Researcher: The target is GlcNAc-PI de-N-acetylase from Actinomycetes.

Target sequence: MPIDPPADPGGRVVVLSAHPDDEVLAVGGWLSEQTHREVVFVTATDGEASHPGSPTITPDELRARRPGELLAALRCLGFEQPDVRRLRLPDGGLDAARDELRRLVEPVLRDASLVLAPFAHDGHPDHDALGQVVAEVCPPTAVLWQMPIWTWAWTVPADQEWMASVRRLECTSRGRHRKRQAMAAFGTQVRALSPHPADTAVVDEALQRHASLAPEAVVA

Starting minibinder sequence: MKKFSDRIFRVITKDGKIYYVISWFVMDGDDLLFILVEDENGKEYLGEVELKLSDIKSIELIKE

Here is the predicted structure of the unmutated complex.
């Protein structure tokens, strides 16, 4: 028997991600079915630290490219003119920046009916920091869904109390197809930039395969 | 930053089967989807298997 769907109140959606690609990897199929709603996408960082030590691409070049990759991906999902808000906090530095993160996030959540944020215990420091801050400041009138990503590879299913709170998202075969197209738009992330070890794909084949094969879920 | 594929787990079922797993997902009830690699080095995708959590003897981290 399938696991239960999460409660969806309808109305305005705010999707918060630490890095531009997380929302597509986690819930891109479901998002492609939400183009009739008001959806605001918030990225906490530009994902500029994804290639440490790269001889091919710098953080400034990634900061210049990655927002455009996200826009292209969201258009693949069916958002013609996505509302994307960049907080421009340092990639890899969200835990150290929790006070600023709290101040920037809280006003964005005003009037949200549904909030998607990283799972607060995802296992990536930026995801954990953003997810925990959102959980702290989310209005009591909004429904919060948390998106695991790294959890699926960095934990084991045994002794995971949060598994009882997992809820399955539904999407059509069209949504699954659009998700795959959207993932391909992150050109700096899904392919090696060179044979150099620091230039290997950051959204590697394993993550792409997981995101393509597994149903989507949130912790709610 | 670490990669999604940096960790490999070894799953041993109660009937003695051994799988090397790179990621997992919840399916229905205690049914789990495991995405498999050929061995502990994690270099080659092998496919997927659905296993009940109740049929699993152990899950061990063997590479990170």
């Amino acid at each position: 028997m399938p696991i239960d769907p999460p409660a969806d109140p309808g109305g305005r959606v705010v999707v918060l991600s630490a890095h531009p690609d997380d929302e597509v990897l986690a819930v891109g199929g479901w998002l492609s079915e939400q183009t009739h709603r008001e959806v605001v996408f918030v990225t906490a960082t530009d994902g500029e630290a994804s290639h440490p030590g790269s001889p091919t691409i710098t953080p400034d070049e990634l900061r210049a490219r990655r927002p455009g990759e996200l826009l292209a991906a969201l258009r693949c999902l069916g958002f013609e003119q996505p509302d994307v808000r960049r907080l421009r906090l340092p990639d890899g530095g969200l835990d150290a920046a929790r006070d600023e993160l709290r101040r920037l996030v809280e006003p964005v959540l005003r009037d949200a009916s549904l909030v998607l944020a990283p799972f607060a215990h995802d296992g990536h420091p930026d995801h954990d920091a953003l997810g925990q801050v959102v959980a702290e400041v989310c209005p009591p009138t909004a429904v919060l869904w948390q998106m695991p990503i790294w959890t699926w590879a960095w934990t084991v299913p045994a002794d995971q109390e949060w598994m009882a709170s997992v809820r399955r998202l539904e999407c059509t075969s069209r949504g699954r197809h659009r998700k795959r197209q959207a993932m391909a738009a992150f050109g700096t992330q899904v392919r090696a930039l060179s044979p150099h070890p620091a230039d290997t794909a950051v959204v590697d084949e394993a993550l792409q395969r997981h995101a393509s094969l597994a149903p989507e879920a949130v912790v709610a | 930053m670490k990669k999604f594929s940096d960790r490999i787990f070894r799953v041993i079922t109660k009937d003695g089967k051994i799988y090397y797993v790179i990621s997992w997902f919840v399916m229905d009830g205690d049914d789990l989807l495991f995405i498999l690699v050929e061995d502990e080095n994690g270099k080659e995708y092998l496919g997927e298997v659905e296993l009940k959590l109740s049929d699993i003897k152990s899950i061990e981290l063997i590479k990170e």

Modeller: All structures and outcomes here are computed rather than measured, so real binding may differ.

Researcher: What does Trp24→Thr do, in the binder's second strand?

Modeller: Predicted affinity decreases sharply. Trp24 lies against the target's Trp152, Val156, Pro157, Trp162 and Met163, pairs its backbone with Trp152, and hydrogen-bonds to the backbones of Trp152 and Thr155. With threonine, no reliable bound arrangement emerges. A small polar side chain probably cannot cover this broad hydrophobic patch.

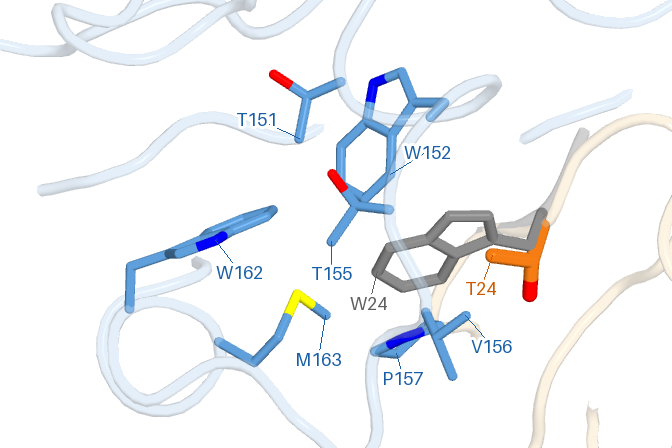
Trp24→Thr near the target's Trp152, Pro157, Trp162 and Met163, with the old side chain gray, the new one orange and target residues blue. In every panel, a dashed line is a polar contact in that particular model; a bond that most other predictions lack is treated as absent in the text.

Researcher: And Phe25→His, next door?

Modeller: Predicted affinity increases, and this candidate becomes the parent sequence. Histidine keeps phenylalanine's contacts with the target's Trp152, Ala214 and Pro215 and gives up Glu216 and Ala217. It also touches the target's His210 and hydrogen-bonds to both that residue and the Pro215 backbone. The site seems to suit a flat ring with polar atoms. Nearby, the binder's Leu33 reaches Ala214, while Trp24 loses one bond to the Trp152 backbone.

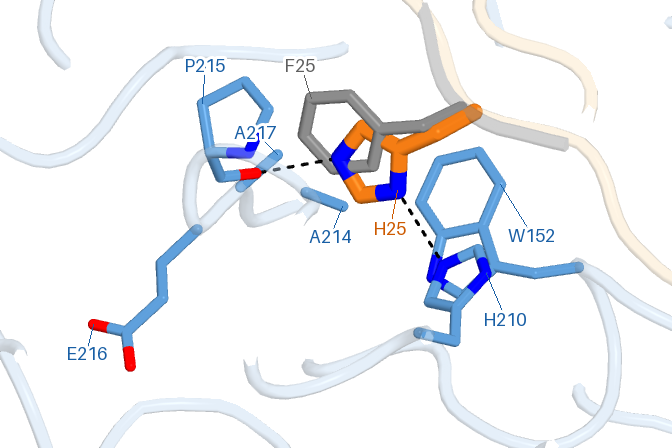
Phe25→His with the target's Trp152, His210, Ala214 and Pro215.

Researcher: How does Phe9→Trp fare, in the first strand?

Modeller: Predicted affinity is about the same, so Phe9 stays. Phenylalanine rests on the target's Val156. Tryptophan extends to Trp154 and Thr155 as well and hydrogen-bonds to the Ala153 backbone. The larger ring fits, but its added contacts bring no clear benefit.

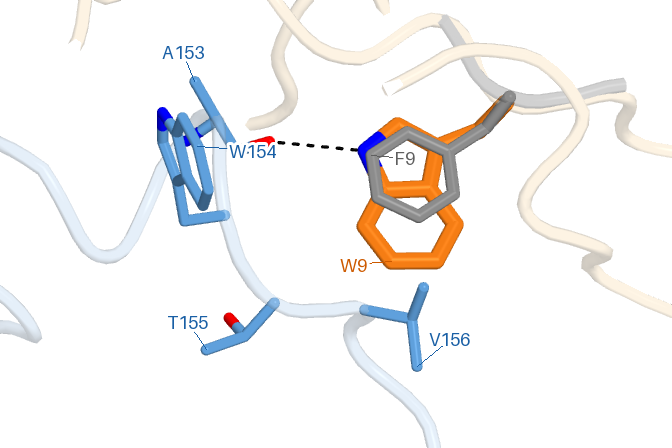
Phe9→Trp beside the target's Ala153, Trp154, Thr155 and Val156.

Researcher: What about Trp24→Leu?

Modeller: There is a large decrease in predicted affinity, and the swap is dropped. Tryptophan's contacts around the target's Trp152, Pro157 and Met163 give way to a complex too uncertain to describe. Leucine is hydrophobic, so that property alone appears insufficient: it lacks the broad, flat face of an aromatic ring.

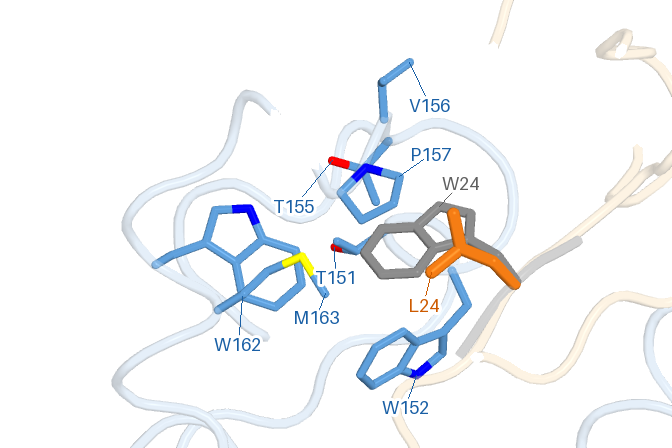
Trp24→Leu among the target's Trp152, Val156, Pro157, Trp162 and Met163.

Researcher: Suppose His25→Phe is combined with Met27→Asn.

Modeller: Predicted affinity decreases, so the parent sequence stands. Phe25 still touches the target's Trp152, Ala214 and Pro215 but cannot make histidine's hydrogen bonds. Asn27 leaves the target's Pro215, where methionine rests, and only grazes Arg168. The binder's Asp28 also loses the target's Met1 and Pro2. The decrease fits the earlier preference for His25, though asparagine may contribute too.

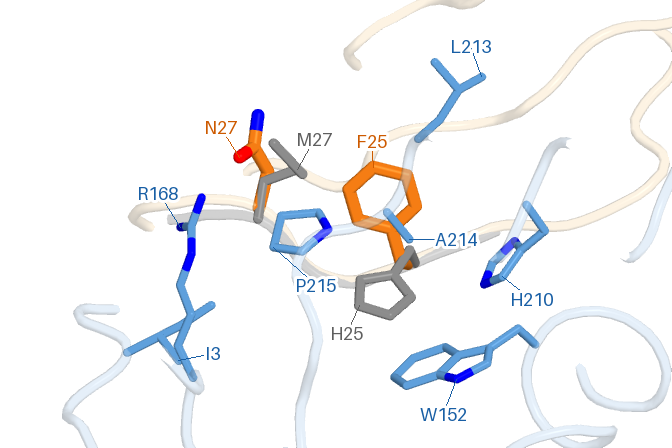
His25→Phe and Met27→Asn with the target's Trp152, Arg168, His210 and Pro215.

Researcher: What happens with Ser5→Leu, in the binder's opening loop?

Modeller: This candidate's predicted affinity decreases, and serine is kept. Ser5 hydrogen-bonds to the target's Asp204 through both backbone and side chain. Leucine loses those bonds and leans on Ala206 and Leu207 instead, while the binder's Phe4 shifts away from Ala206 and His210 toward Ile149. Hydrophobic contact seems a poor substitute for a hydroxyl paired with a carboxylate.

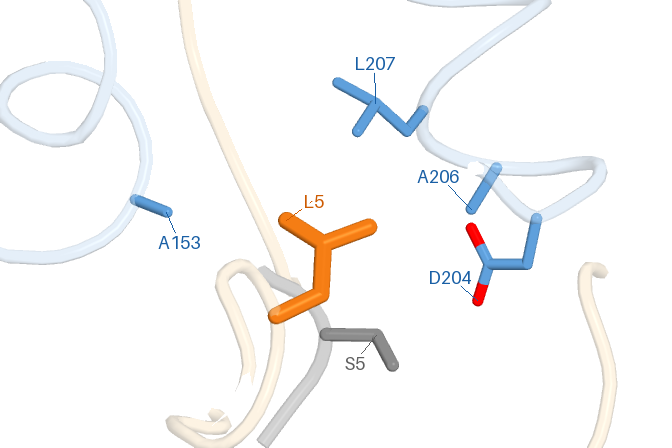
Ser5→Leu near the target's Asp204, Ala206 and Leu207.

Researcher: And Leu53→Ile, in another loop?

Modeller: Predicted affinity is essentially unchanged, and Leu53 remains. Leucine sits against the target's Pro157, whereas isoleucine only brushes it. That contact probably contributes little.

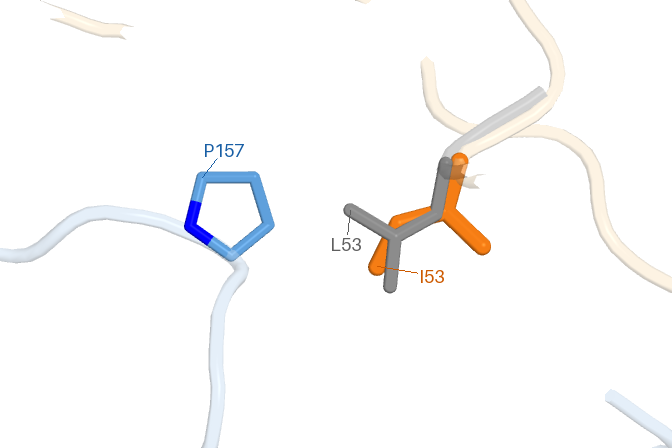
Leu53→Ile beside the target's Pro157.

Researcher: What does Ile35→His do in the third strand?

Modeller: It decreases predicted affinity and is not carried forward. Both side chains touch the target's His210, but the surroundings change: the binder's His25 loses its hydrogen bond to His210, Leu33 leaves Ala214, and Trp24 no longer presses against Thr155. Another polar ring beside His210 may disturb an arrangement that a nonpolar neighbor supports.

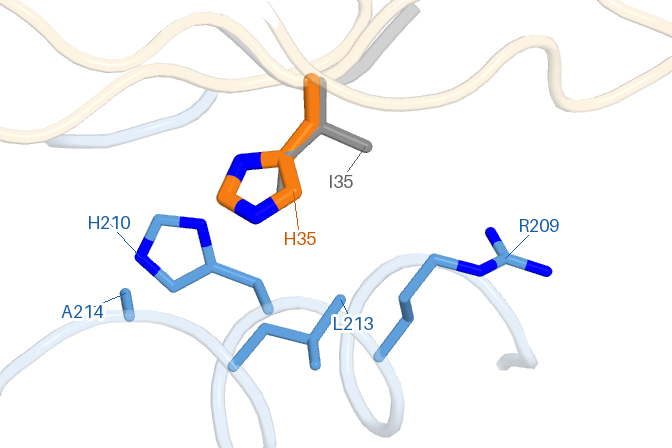
Ile35→His with the target's Arg209, His210, Leu213 and Ala214.

Researcher: How about Asp6→Arg together with Tyr45→Glu, both in loops?

Modeller: Predicted affinity decreases, and neither swap is kept. Asp6 only skims the target's Trp154, while Arg6 forms a salt bridge with Asp204. Tyr45 rests on the target's Arg209; Glu45 moves to Glu205 and Ala206, bonding to the Ala206 backbone but bringing two negative charges together. The binder's Lys2 and Lys3 also lose their hold on Trp154. Repulsion or the rearranged loop could outweigh the salt bridge, but the two swaps cannot be judged separately.

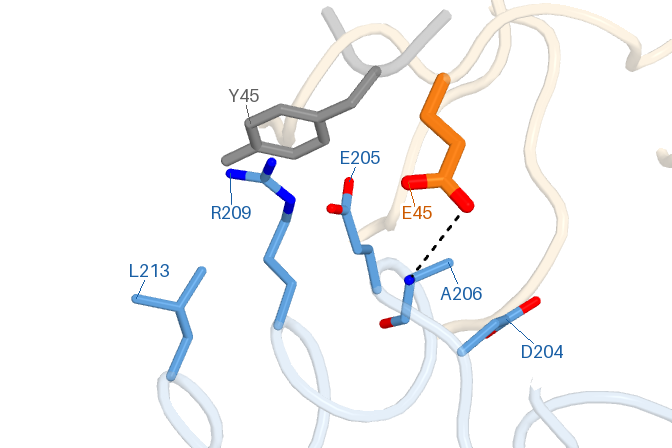
Tyr45→Glu near the target's Glu205, Ala206 and Arg209.

Researcher: What comes of Leu32→Ala with Phe34→Tyr, in the third strand?

Modeller: A decrease in predicted affinity, so both are discarded. Leu32 and Phe34 each lie against the target's Pro157, and neither replacement keeps a consistent contact with the target. The binder's His25 also loses its hydrogen bonds to His210 and Pro215. Weaker hydrophobic cover around the proline may unsettle the neighboring strand, though either swap could be responsible.

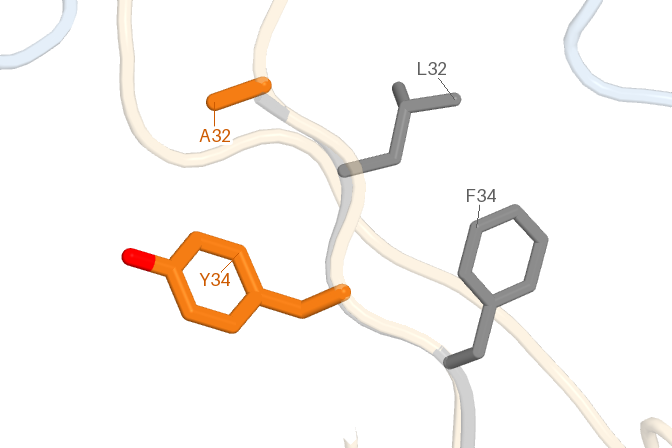
Leu32→Ala and Phe34→Tyr, with the old binder overlaid on the new pose and no target residue close enough to draw.

Researcher: And Leu32→Phe alone?

Modeller: Predicted affinity holds about level, so leucine stays. Phenylalanine preserves the contact with the target's Pro157 and adds Met163. The position appears to accept either sizable hydrophobic side chain, with no clear reward for the extra reach.

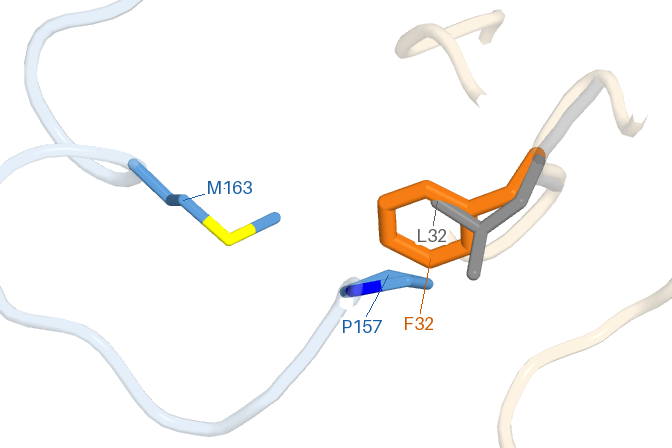
Leu32→Phe beside the target's Pro157 and Met163.

Researcher: What about Gly29→Asn, in the loop after the second strand, plus Ile35→Phe?

Modeller: Predicted affinity increases, and both swaps enter the parent sequence. Asn29 retains glycine's backbone pairing with the target's Met1 and adds a side-chain hydrogen bond to that backbone. Phe35 keeps isoleucine's contact with the target's His210 and extends to Leu213. The binder's Trp24 also regains its side-chain bond to the Trp152 backbone, although Leu33 leaves Ala214. A larger nonpolar surface plausibly suits position 35, but the gain belongs to the pair.

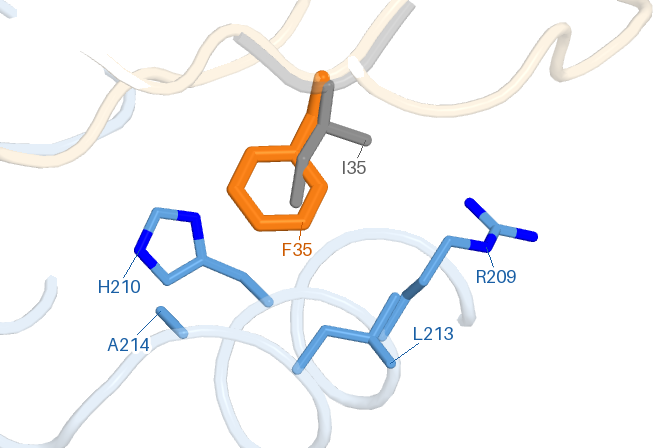
Ile35→Phe with the target's Arg209, His210, Leu213 and Ala214.

Researcher: How do Ile22→Val and Trp24→Phe fare together?

Modeller: Predicted affinity shows no clear change, and the parent sequence is retained. Val22 touches the target's Ala206 just as isoleucine does. Phe24 keeps the backbone pairing with the target's Trp152 and lies against Trp152, Pro157 and Met163, but loses tryptophan's side-chain hydrogen bonds and its contacts with Thr155, Val156 and Trp162. Set beside threonine and leucine, this suggests that the aromatic face matters more than those bonds, with the caveat that the rest of the binder also differs.

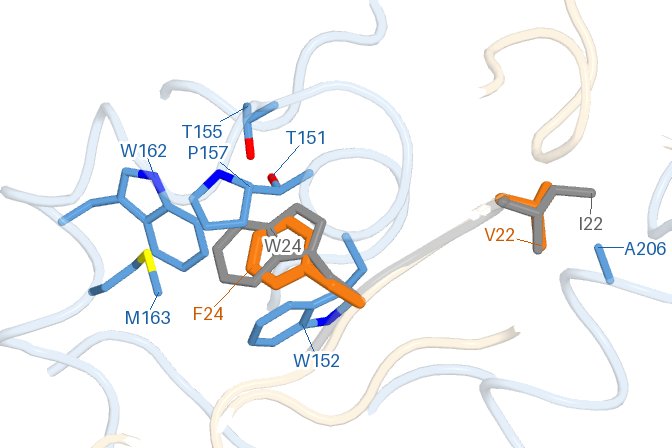
Trp24→Phe and Ile22→Val with the target's Trp152, Pro157, Met163 and Ala206.

Researcher: And Lys2→Arg in the opening loop, with Asp28→Tyr in the second strand?

Modeller: The pair leaves predicted affinity about where it is, and neither is adopted. Arg2 rests on the target's Trp154 as lysine does. Asp28 touches the target's Pro2, bonds to the Ile3 backbone and forms a salt bridge with Arg168, whereas tyrosine simply lies against Arg168. The salt bridge therefore looks replaceable in this combination, perhaps because an aromatic ring can also pair favorably with arginine.

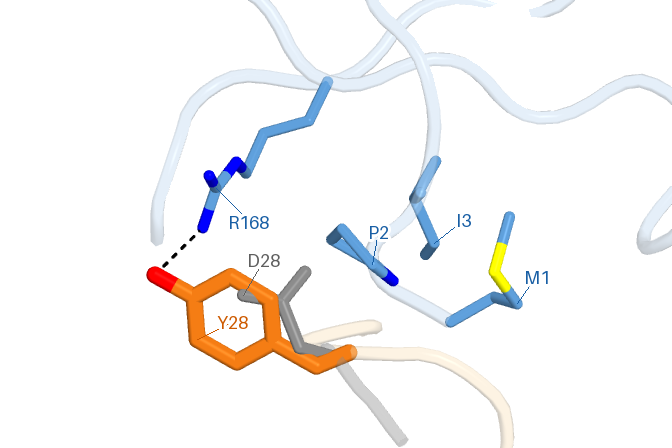
Asp28→Tyr near the target's Pro2, Ile3 and Arg168.

Researcher: What does Ser5→Ile do?

Modeller: Predicted affinity decreases, so Ser5 stays. Isoleucine trades the hydrogen bonds to the target's Asp204 for contact with Ala206. The binder's Ile22 loses Ala206, and Lys3 loses Val202. Since leucine also gives up the Asp204 bonds and fares worse, a small polar residue seems better suited here than a bulky hydrophobic one.

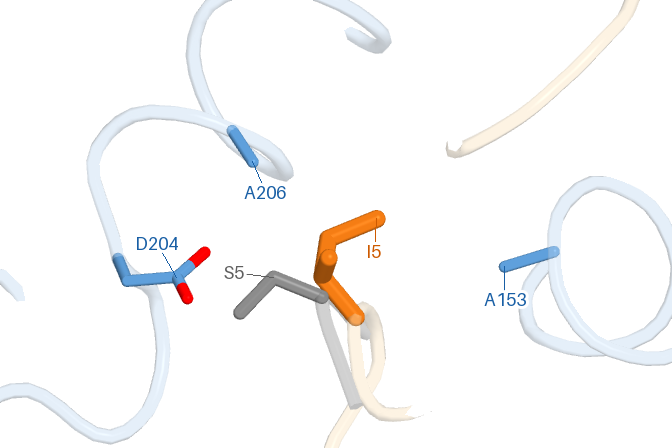
Ser5→Ile with the target's Ala153, Asp204 and Ala206.

Researcher: What about Phe9→Trp in the current parent sequence?

Modeller: Again predicted affinity is about the same, and phenylalanine remains. Tryptophan keeps the target's Val156, adds Thr155 and Pro157, and bonds to the Ala153 backbone. Meanwhile the binder's Leu32 loses Pro157, so some of the new contact may merely replace an existing one.

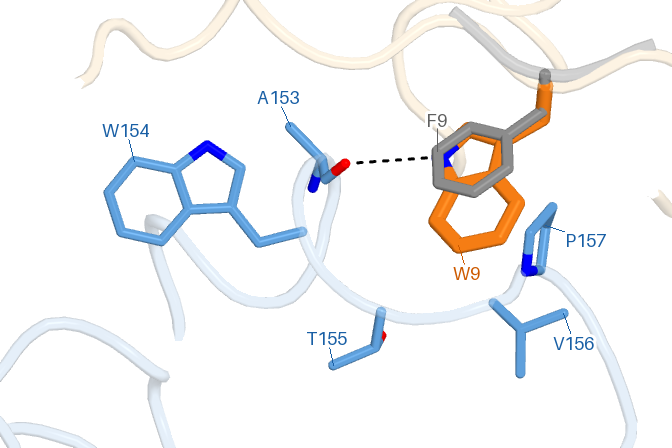
Phe9→Trp beside the target's Ala153, Thr155, Val156 and Pro157.

Researcher: And Val26→Pro, within the second strand?

Modeller: Predicted affinity stays roughly steady, and the swap is not kept. Valine touches the target's Ile3, Trp152, Met163 and Val166, and proline retains only Trp152 and Met163. The binder's His25 also loses His210, while Phe35 gains Ala214. Proline often disrupts strands, and the contacts do not explain why these losses cost so little.

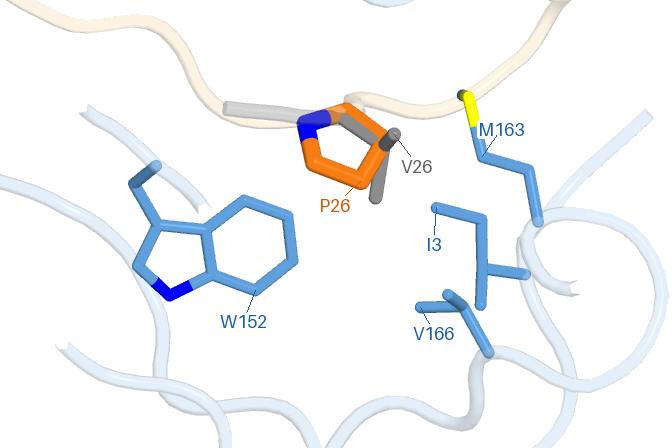
Val26→Pro among the target's Ile3, Trp152, Met163 and Val166.

Researcher: What happens with Phe9→Glu and Glu48→Ile, the latter in the fourth strand?

Modeller: Predicted affinity decreases steeply, and both swaps are dropped. In the parent sequence, Phe9 rests on the target's Val156 and Glu48 only grazes Leu213. With the swaps, the binder has no dependable predicted placement. Putting a charge against a hydrophobic patch is a plausible cause, as both aromatic residues are tolerated at position 9, but an effect of Ile48 or a change in the binder's own fold cannot be excluded.

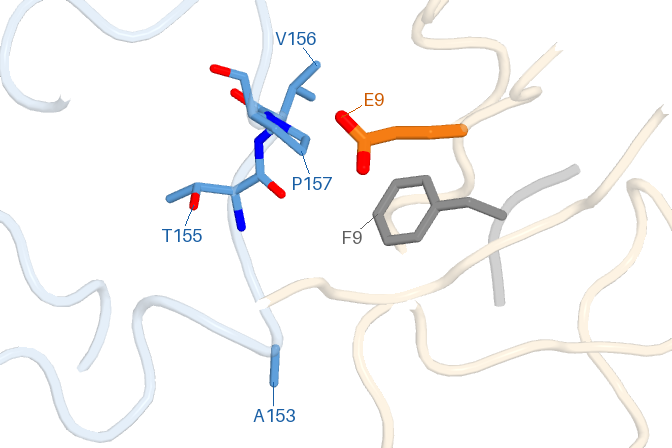
Phe9→Glu near the target's Ala153, Thr155, Val156 and Pro157.

Researcher: Which design comes out best overall?

Modeller: The one carrying Phe25→His, Gly29→Asn and Ile35→Phe. Its predicted affinity is higher than the starting design's, and its interface is modelled with confidence.

Final sequence: MKKFSDRIFRVITKDGKIYYVISWHVMDNDDLLFFLVEDENGKEYLGEVELKLSDIKSIELIKE

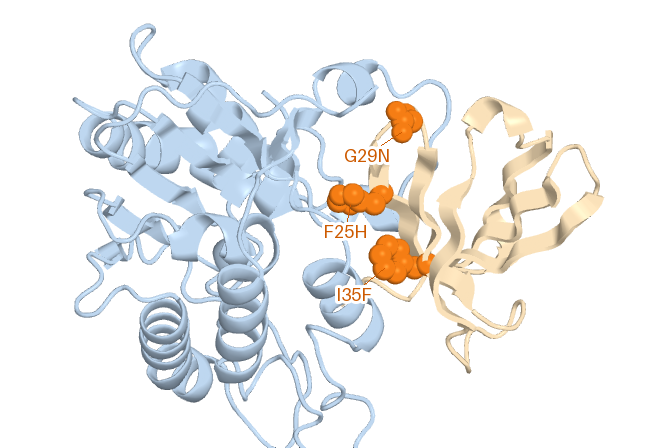
The whole final complex, with the target pale blue, the binder pale orange and side chains that differ from the start as orange spheres.

Researcher: So what does this target want from a binder?

Modeller: The predictions favor a binder strand that pairs with the target's Trp152 and presents a large aromatic side chain at position 24 toward Trp152, Pro157 and Met163. Next to it, they favor histidine at 25, able to hydrogen-bond to the target's His210 and Pro215 backbone, and serine at 5 to engage Asp204. Asn29 at the target's amino terminus and Phe35 against its His210 and Leu213 are favored as a pair. Hydrophobic cover of the target's Val156 and Pro157 by binder positions 9, 32 and 34 also looks worth preserving, though larger rings at 9 or 32 add no predicted affinity.

The predictions argue against threonine or leucine at 24, bulky hydrophobic residues at 5 and histidine at 35. With less certainty, because these come from paired swaps, they also discourage a negative charge at 9, glutamate at 45 beside the target's Glu205, and changes that pull positions 32 and 34 away from the target's Pro157.